User: The target is an mRNA interferase from Campylobacterales.

Target sequence: MKQGEIWYIDFNPTIGKEINKIRPAVIIDDDYLASCHMRFVMPLTTWQDKFADLPWIKQINPNRLNGLKNISGINVQQARYISTQRFVNQVGTIDIDSLNDIHAILIKLINPNLKII

Starting minibinder: QKVNFTKEEQKYLLIFIMYYVLKGFEDELNEDLKKLYKKVKKLYKENREEIKEVLKKYGYELID

Model: All structures and binding outcomes here are computed rather than measured.

User: Does editing the binder's Leu13 to Met bring about stronger binding than that of the starting baseline?

Model: No, predicted binding about matches the baseline, so leucine stays. Either side chain rests against target Ile107 from the binder's first helix, suggesting that one medium-sized hydrophobic residue can stand in for the other.

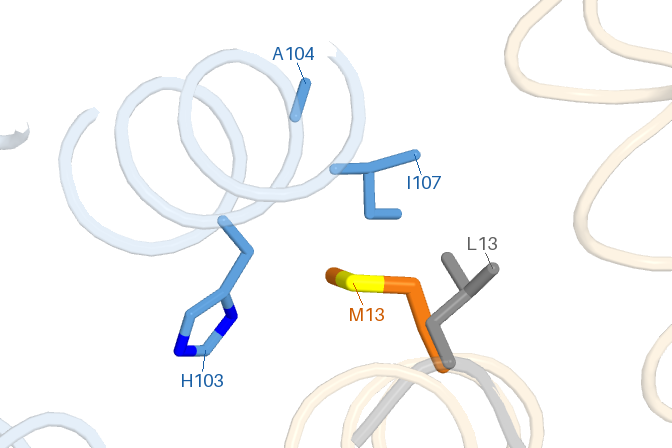
Leu13 to Met near target His103, Ala104 and Ile107, with the old side chain gray, the new one orange and target residues blue. The close-ups each come from a single predicted structure, whose polar contacts are dashed; some don't hold up in repeat predictions, and the text doesn't count them.

User: What happens to affinity with Leu13 to Trp, Asn30 to Glu, Leu33 to Val and Lys39 to Met?

Model: Predicted affinity falls, and the edits are dropped. In the baseline's second helix, Leu33 meets target Met38 and Tyr81, while Lys39 hydrogen-bonds to the backbone of target Tyr32. Valine is shorter and methionine cannot donate that bond, but the mutant has no reliable structure to show which edit matters.

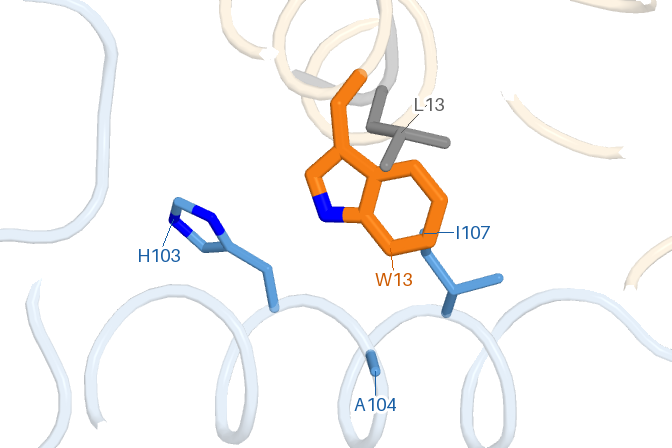
Leu13 to Trp near target His103, Ala104 and Ile107.

User: Does Leu33 to Ile alone make the binder less effective?

Model: Yes, it is predicted to be less effective, so leucine remains. Isoleucine is similarly hydrophobic but branches closer to the backbone, which may fit poorly against target Met38 and Tyr81. That is an inference, since the mutant's placement is uncertain.

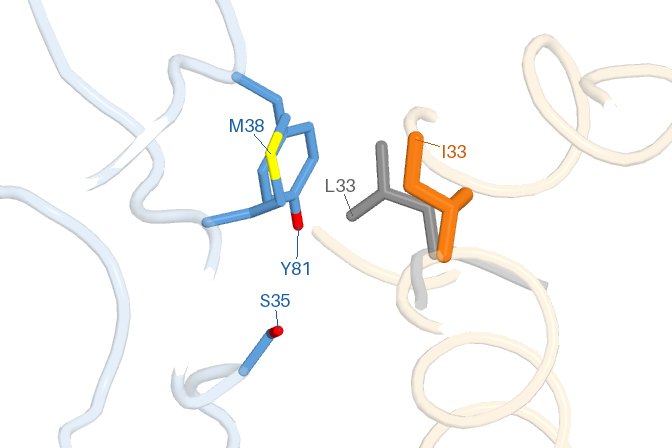
Binder Leu33 to Ile beside target Ser35, Met38 and Tyr81.

User: Do Asn30 to Met, Asp32 to Gln, Lys39 to Met and Gly59 to Leu strengthen binding?

Model: No, modelled binding weakens sharply, and the baseline stands. Its Asp32 touches target His37, and Gly59, in the tail, forms a backbone hydrogen bond with target Ile117. Leucine might resist a backbone shape that glycine allows, but with no trustworthy pose the cause stays open.

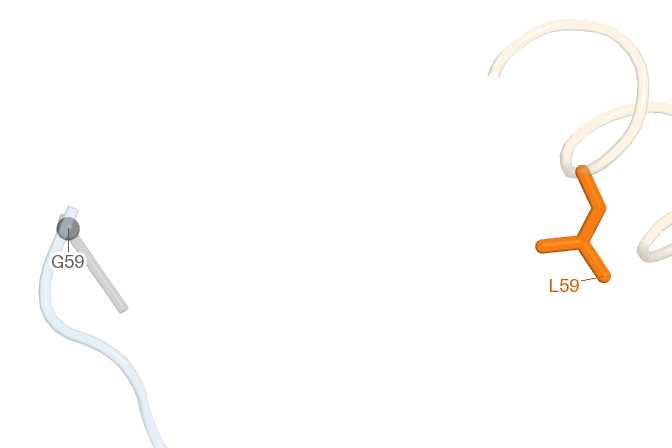
Gly59 to Leu, with the mutant overlaid on the baseline's pose.

User: How does affinity respond to Lys2 to Arg with Gln10 to Arg?

Model: Predicted affinity rises, and this mutant becomes the baseline. In the opening loop, Arg2 still touches target Asp97, though without lysine's salt bridge. In the first helix, Arg10 gives up glutamine's hydrogen bond to target Asn100 and only grazes the surface. Binder Met18 gains contact with target Tyr81, but the contacts do not readily explain the improvement.

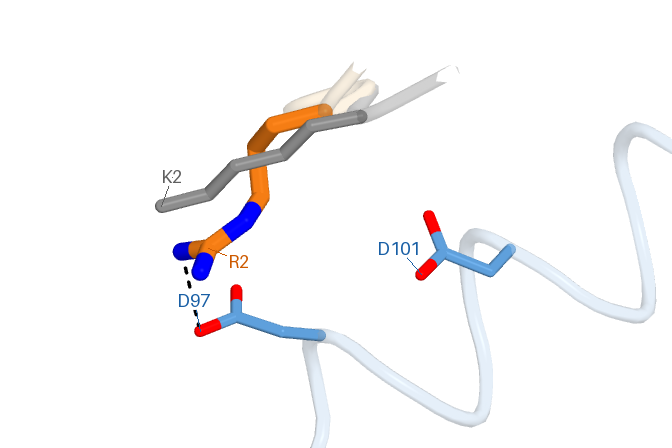
Lys2 to Arg near target Asp97 and Asp101.

User: Does Met18 to Val render the binder less effective?

Model: No, it is predicted to be more effective, and valine is carried forward. Methionine reaches from the first helix to target Asp29 and Tyr81, whereas valine only brushes target Leu33 and Tyr81. Withdrawing a long nonpolar chain from beside an aspartate may relieve an awkward fit. Binder Lys56 also picks up target Ile117.

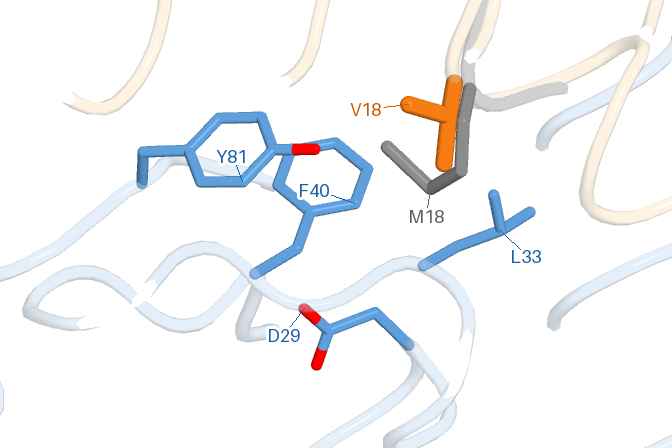
Met18 to Val among target Asp29, Leu33, Phe40 and Tyr81.

User: Do Phe5 to Tyr, Leu43 to Asn, Leu55 to Tyr and Glu61 to Arg give stronger binding?

Model: No, predicted binding is far weaker, and none is kept. In the baseline, Phe5 lies against target Asn100, and Glu61 pairs its backbone with target Lys115. Both second-helix leucines hardly reach the target, so replacing them might instead disturb the binder's fold. No dependable pose is available to check this.

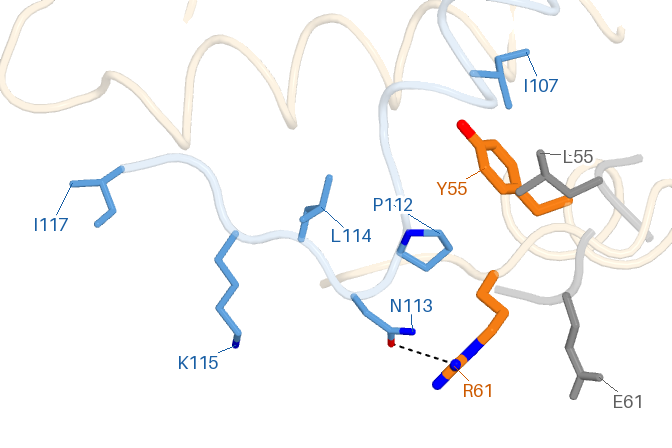
Glu61 to Arg and Leu55 to Tyr near target Ile107, Leu114, Lys115 and Ile117.

User: What happens to affinity with Phe5 to Val, Phe16 to Trp, Lys56 to Gly and Glu61 to Trp?

Model: Computed affinity drops steeply, so the baseline is unchanged. Its Phe16, in the first helix, nestles among target Ile107, Ile110, Asn111 and Leu114. Tryptophan may be too large there, and glycine may loosen the second helix, but the mutant cannot be placed reliably and no edit is isolated.

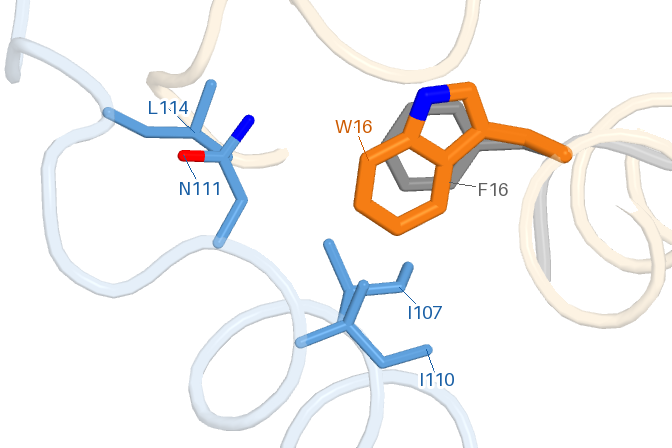
Phe16 to Trp among target Ile107, Ile110, Asn111 and Leu114.

User: Do Arg2 to Glu and Phe5 to Leu leave the binder less effective?

Model: Yes, far less effective in the prediction, and both are rejected. Arg2 and Phe5 hold the opening loop against target Asp97 and Asn100, while neither replacement keeps a consistent contact. Glutamate is plausibly repelled by this acidic patch, though losing the aromatic ring could matter too.

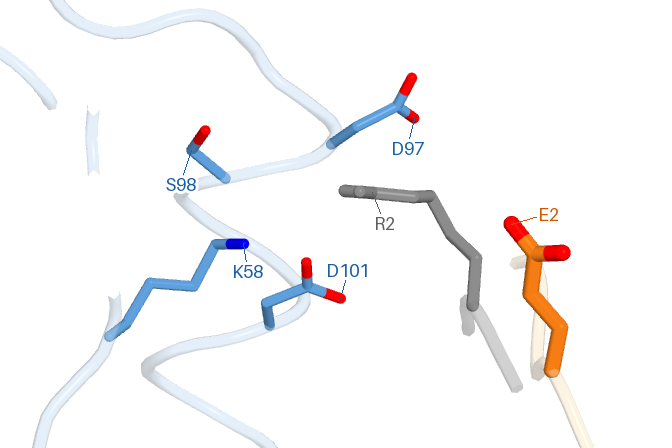
Arg2 to Glu near target Lys58, Asp97 and Asp101.

User: Do Phe5 to Gln, Val21 to Glu, Lys56 to Ser and Gly59 to Leu bring about stronger binding?

Model: No, binding is expected to weaken greatly, so these are set aside. Val21, in the baseline's first helix, sits against target Phe40 and Ile110, where burying a charge should be costly. The other edits may contribute, and the mutant's bound arrangement is unresolved.

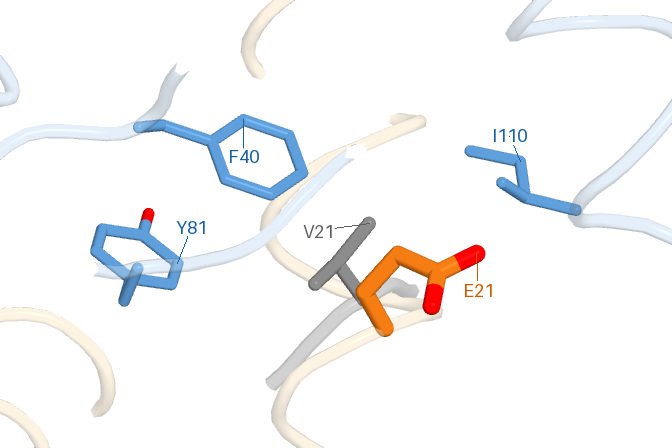
Val21 to Glu, overlaid on the baseline's pose, near target Phe40, Tyr81 and Ile110.

User: What does Leu36 to Val do to affinity?

Model: Predicted affinity holds about steady, and leucine stays. From the second helix it spans target Leu33, Ala34, Ser35 and Tyr81, of which valine reaches only Ser35. Binder Val40 newly meets target Leu33, perhaps offsetting some of the loss.

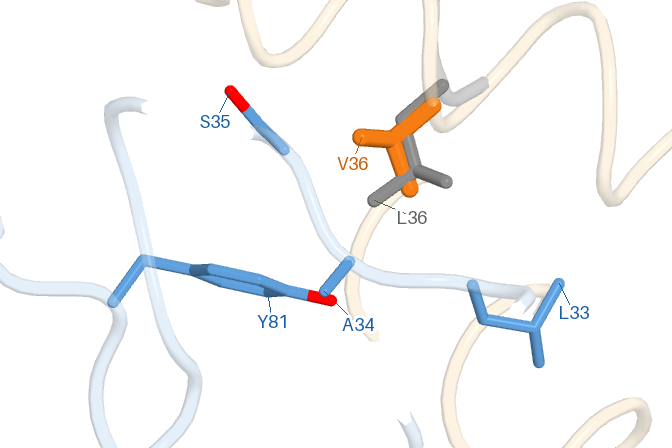
Leu36 to Val beside target Leu33, Ala34, Ser35 and Tyr81.

User: Does Ile63 to Tyr make the binder less effective?

Model: No, it is modelled as about equally effective, and the baseline stands. Either tail residue touches target Lys115 and makes a backbone hydrogen bond with target Asn113. That bond needs no particular side chain, which may explain the tolerance.

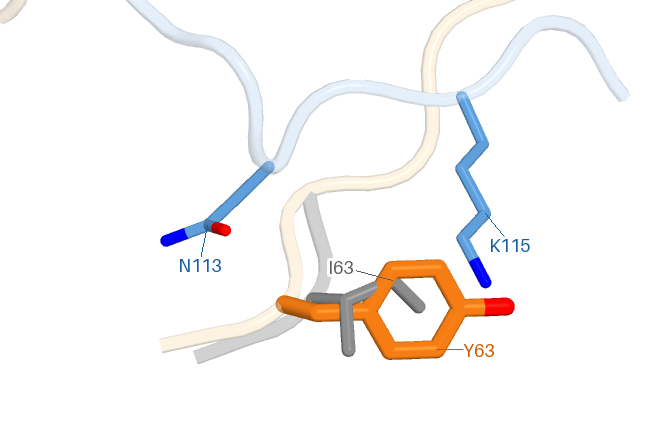
Ile63 to Tyr beside target Asn113 and Lys115.

User: Does Ile63 to Glu strengthen binding?

Model: No, predicted binding roughly matches the baseline, so the edit is not adopted. Glutamate forms a salt bridge with target Lys115 but loses the backbone bond to target Asn113, and the two changes may cancel.

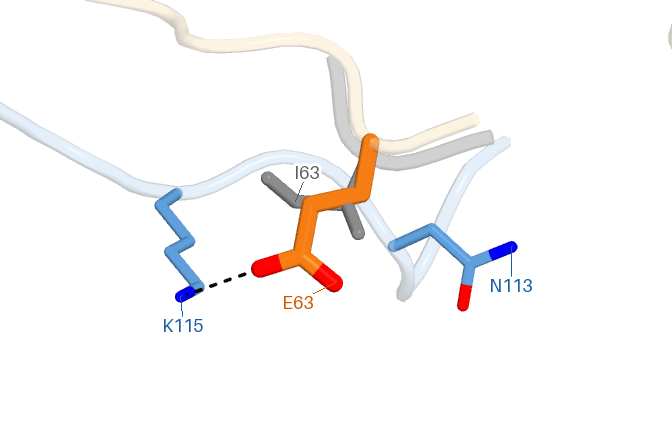
Ile63 to Glu beside target Asn113 and Lys115.

User: What happens to affinity with Val3 to Lys, Phe5 to Ser, Phe16 to Asn and Ile17 to Phe?

Model: Predicted affinity falls a long way, and all are discarded. In the baseline, Ile17 fits against target His103, Leu106, Ile107 and Ile110, sharing a largely hydrophobic face with Phe16. Asparagine would cover less of it and a ring at 17 could crowd it, while the loop edits alter both residues resting on target Asn100. Without a credible pose, these remain possibilities.

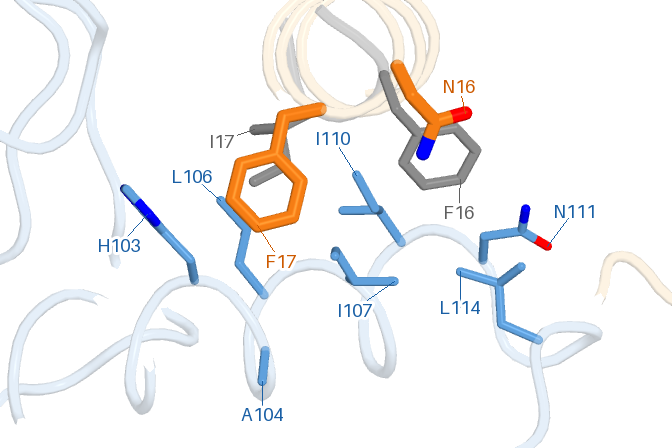
Ile17 to Phe and Phe16 to Asn near target His103, Leu106, Ile107, Ile110 and Leu114.

User: Does Leu13 to Ala render the binder less effective?

Model: No, it is predicted to be more effective, and alanine joins the baseline. It scarcely reaches target Ile107, leucine's partner, but binder Leu55 and Tyr58 now contact that residue, and Tyr58 also meets target Ala104. A small side chain may let the second helix settle closer, consistent with methionine offering no gain.

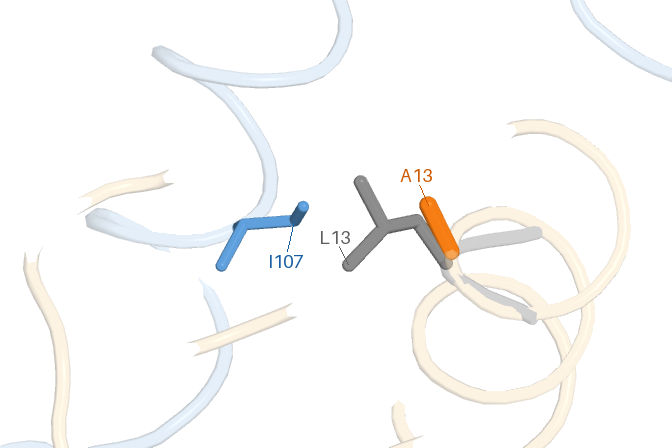
Leu13 to Ala beside target Ile107.

User: Does Tyr60 to Asp bring about stronger binding?

Model: No, computed binding is about level with the baseline, which keeps tyrosine. This tail residue lies against target Ile107, Lys108, Leu114 and Ile116, whereas aspartate makes no lasting contact. Binder Leu62 picks up target Lys108, but the contacts do not explain why so much packing is dispensable.

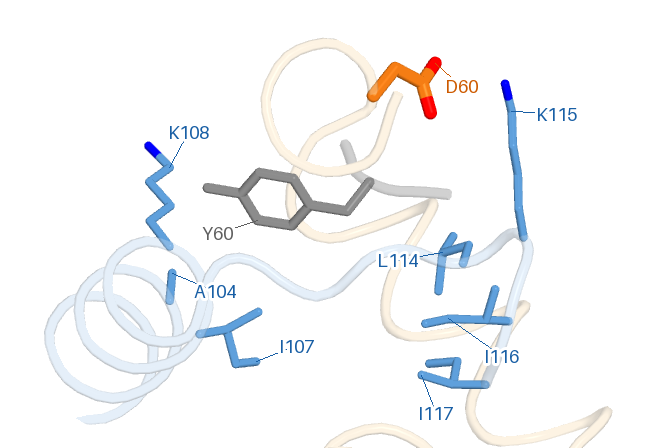
Tyr60 to Asp near target Ile107, Lys108, Leu114 and Ile116.

User: How does affinity respond to Lys11 to Arg, Leu43 to Met, Ile63 to Ser and Asp64 to Tyr?

Model: Predicted affinity rises, and all four enter the baseline. Where lysine only skims the target from the first helix, Arg11 forms a salt bridge with target Asp30 and leans on target Tyr32. Met43 keeps leucine's contact with that tyrosine and adds target Leu33. Ser63 loses the backbone bond to target Asn113, and Tyr64 finds no stable partner. The helix edits look the likelier contributors, but neither is tested alone.

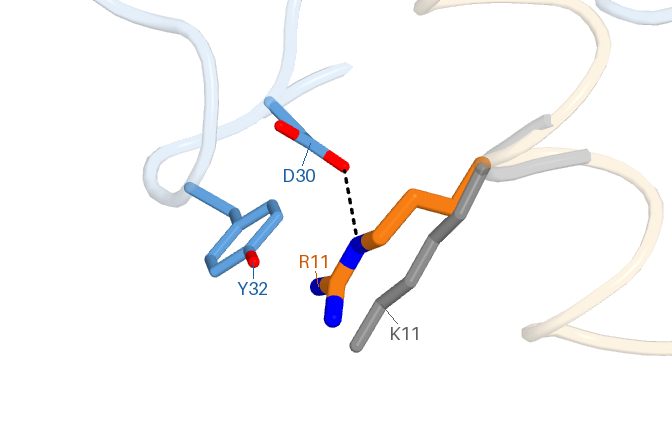
Lys11 to Arg beside target Asp30 and Tyr32.

User: Does Phe16 to Val make the binder less effective?

Model: Yes, it is predicted to bind less well, so phenylalanine stays. The ring covers target Ile107, Ile110, Asn111 and Leu114, while valine just grazes Ile110 and Asn111. Hydrophobic character apparently needs enough reach to be useful here.

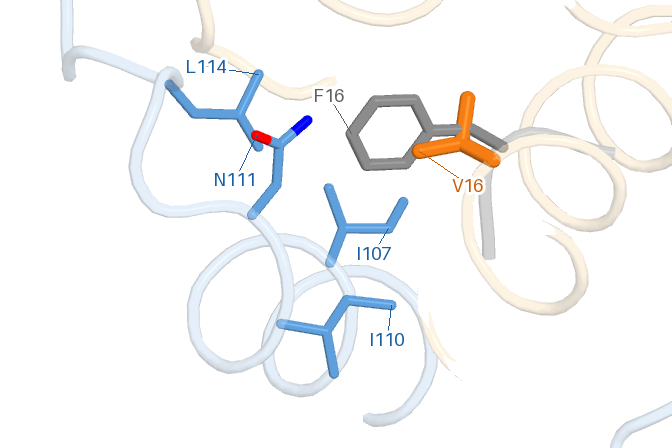
Phe16 to Val among target Ile107, Ile110, Asn111 and Leu114.

User: Do Gly24 to Lys and Tyr60 to Leu strengthen binding?

Model: No, modelled binding weakens, and neither is kept. Leu60 retains most of tyrosine's packing but loses target Ala104, including a hydrogen bond to its backbone. Position 24, in the first helix, has no persistent target contact either way. Since aspartate is tolerated at 60 in an earlier baseline, replacing the glycine may be responsible, though the contacts cannot settle it.

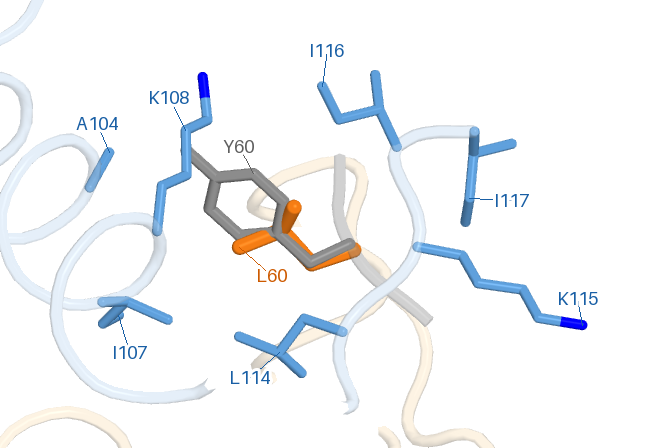
Tyr60 to Leu near target Ala104, Ile107, Lys108, Leu114 and Ile116.

User: Which design is best overall?

Model: The best carries Lys2 to Arg, Gln10 to Arg, Lys11 to Arg, Leu13 to Ala, Met18 to Val, Leu43 to Met, Ile63 to Ser and Asp64 to Tyr. It is predicted to bind far better than the start, with a confidently modelled interface.

Its sequence: QRVNFTKEERRYALIFIVYYVLKGFEDELNEDLKKLYKKVKKMYKENREEIKEVLKKYGYELSY

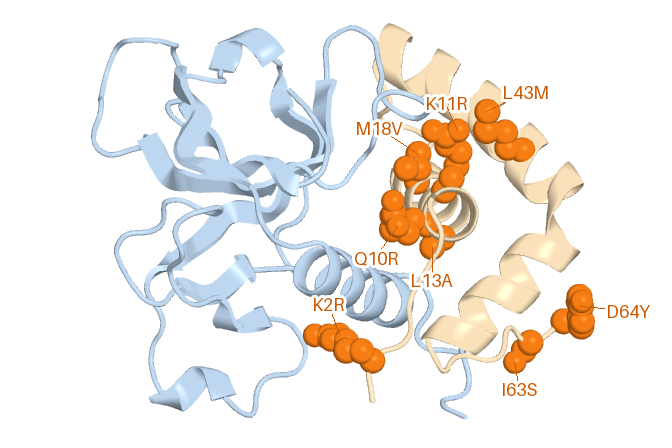
The whole final complex, with the target pale blue, the binder pale orange and side chains that differ from the start as orange spheres.

User: What does this target want from a binder?

Model: The predictions favor a hydrophobic center, with aromatic Phe16 and aliphatic Ile17 and Val21 covering the target around Ile107, Ile110 and Phe40, and leucine at binder position 33 against target Met38 and Tyr81. Nearby, they prefer small side chains, alanine at 13 and valine at 18.

At the edges, the favored design sets Arg2 against target Asp97 and Asp101, Arg11 against target Asp30, Phe5 against target Asn100, and Met43 against target Tyr32 and Leu33, though the evidence for these comes from combined edits. Its tail pairs backbone to backbone with target Lys115 and Ile117, and position 63 accepts varied side chains.

The predictions argue against shrinking binder Phe16 to valine or swapping binder Leu33 for isoleucine. More tentatively, they discourage acidic residues at 2 or 21 and replacing Phe5 or Gly59.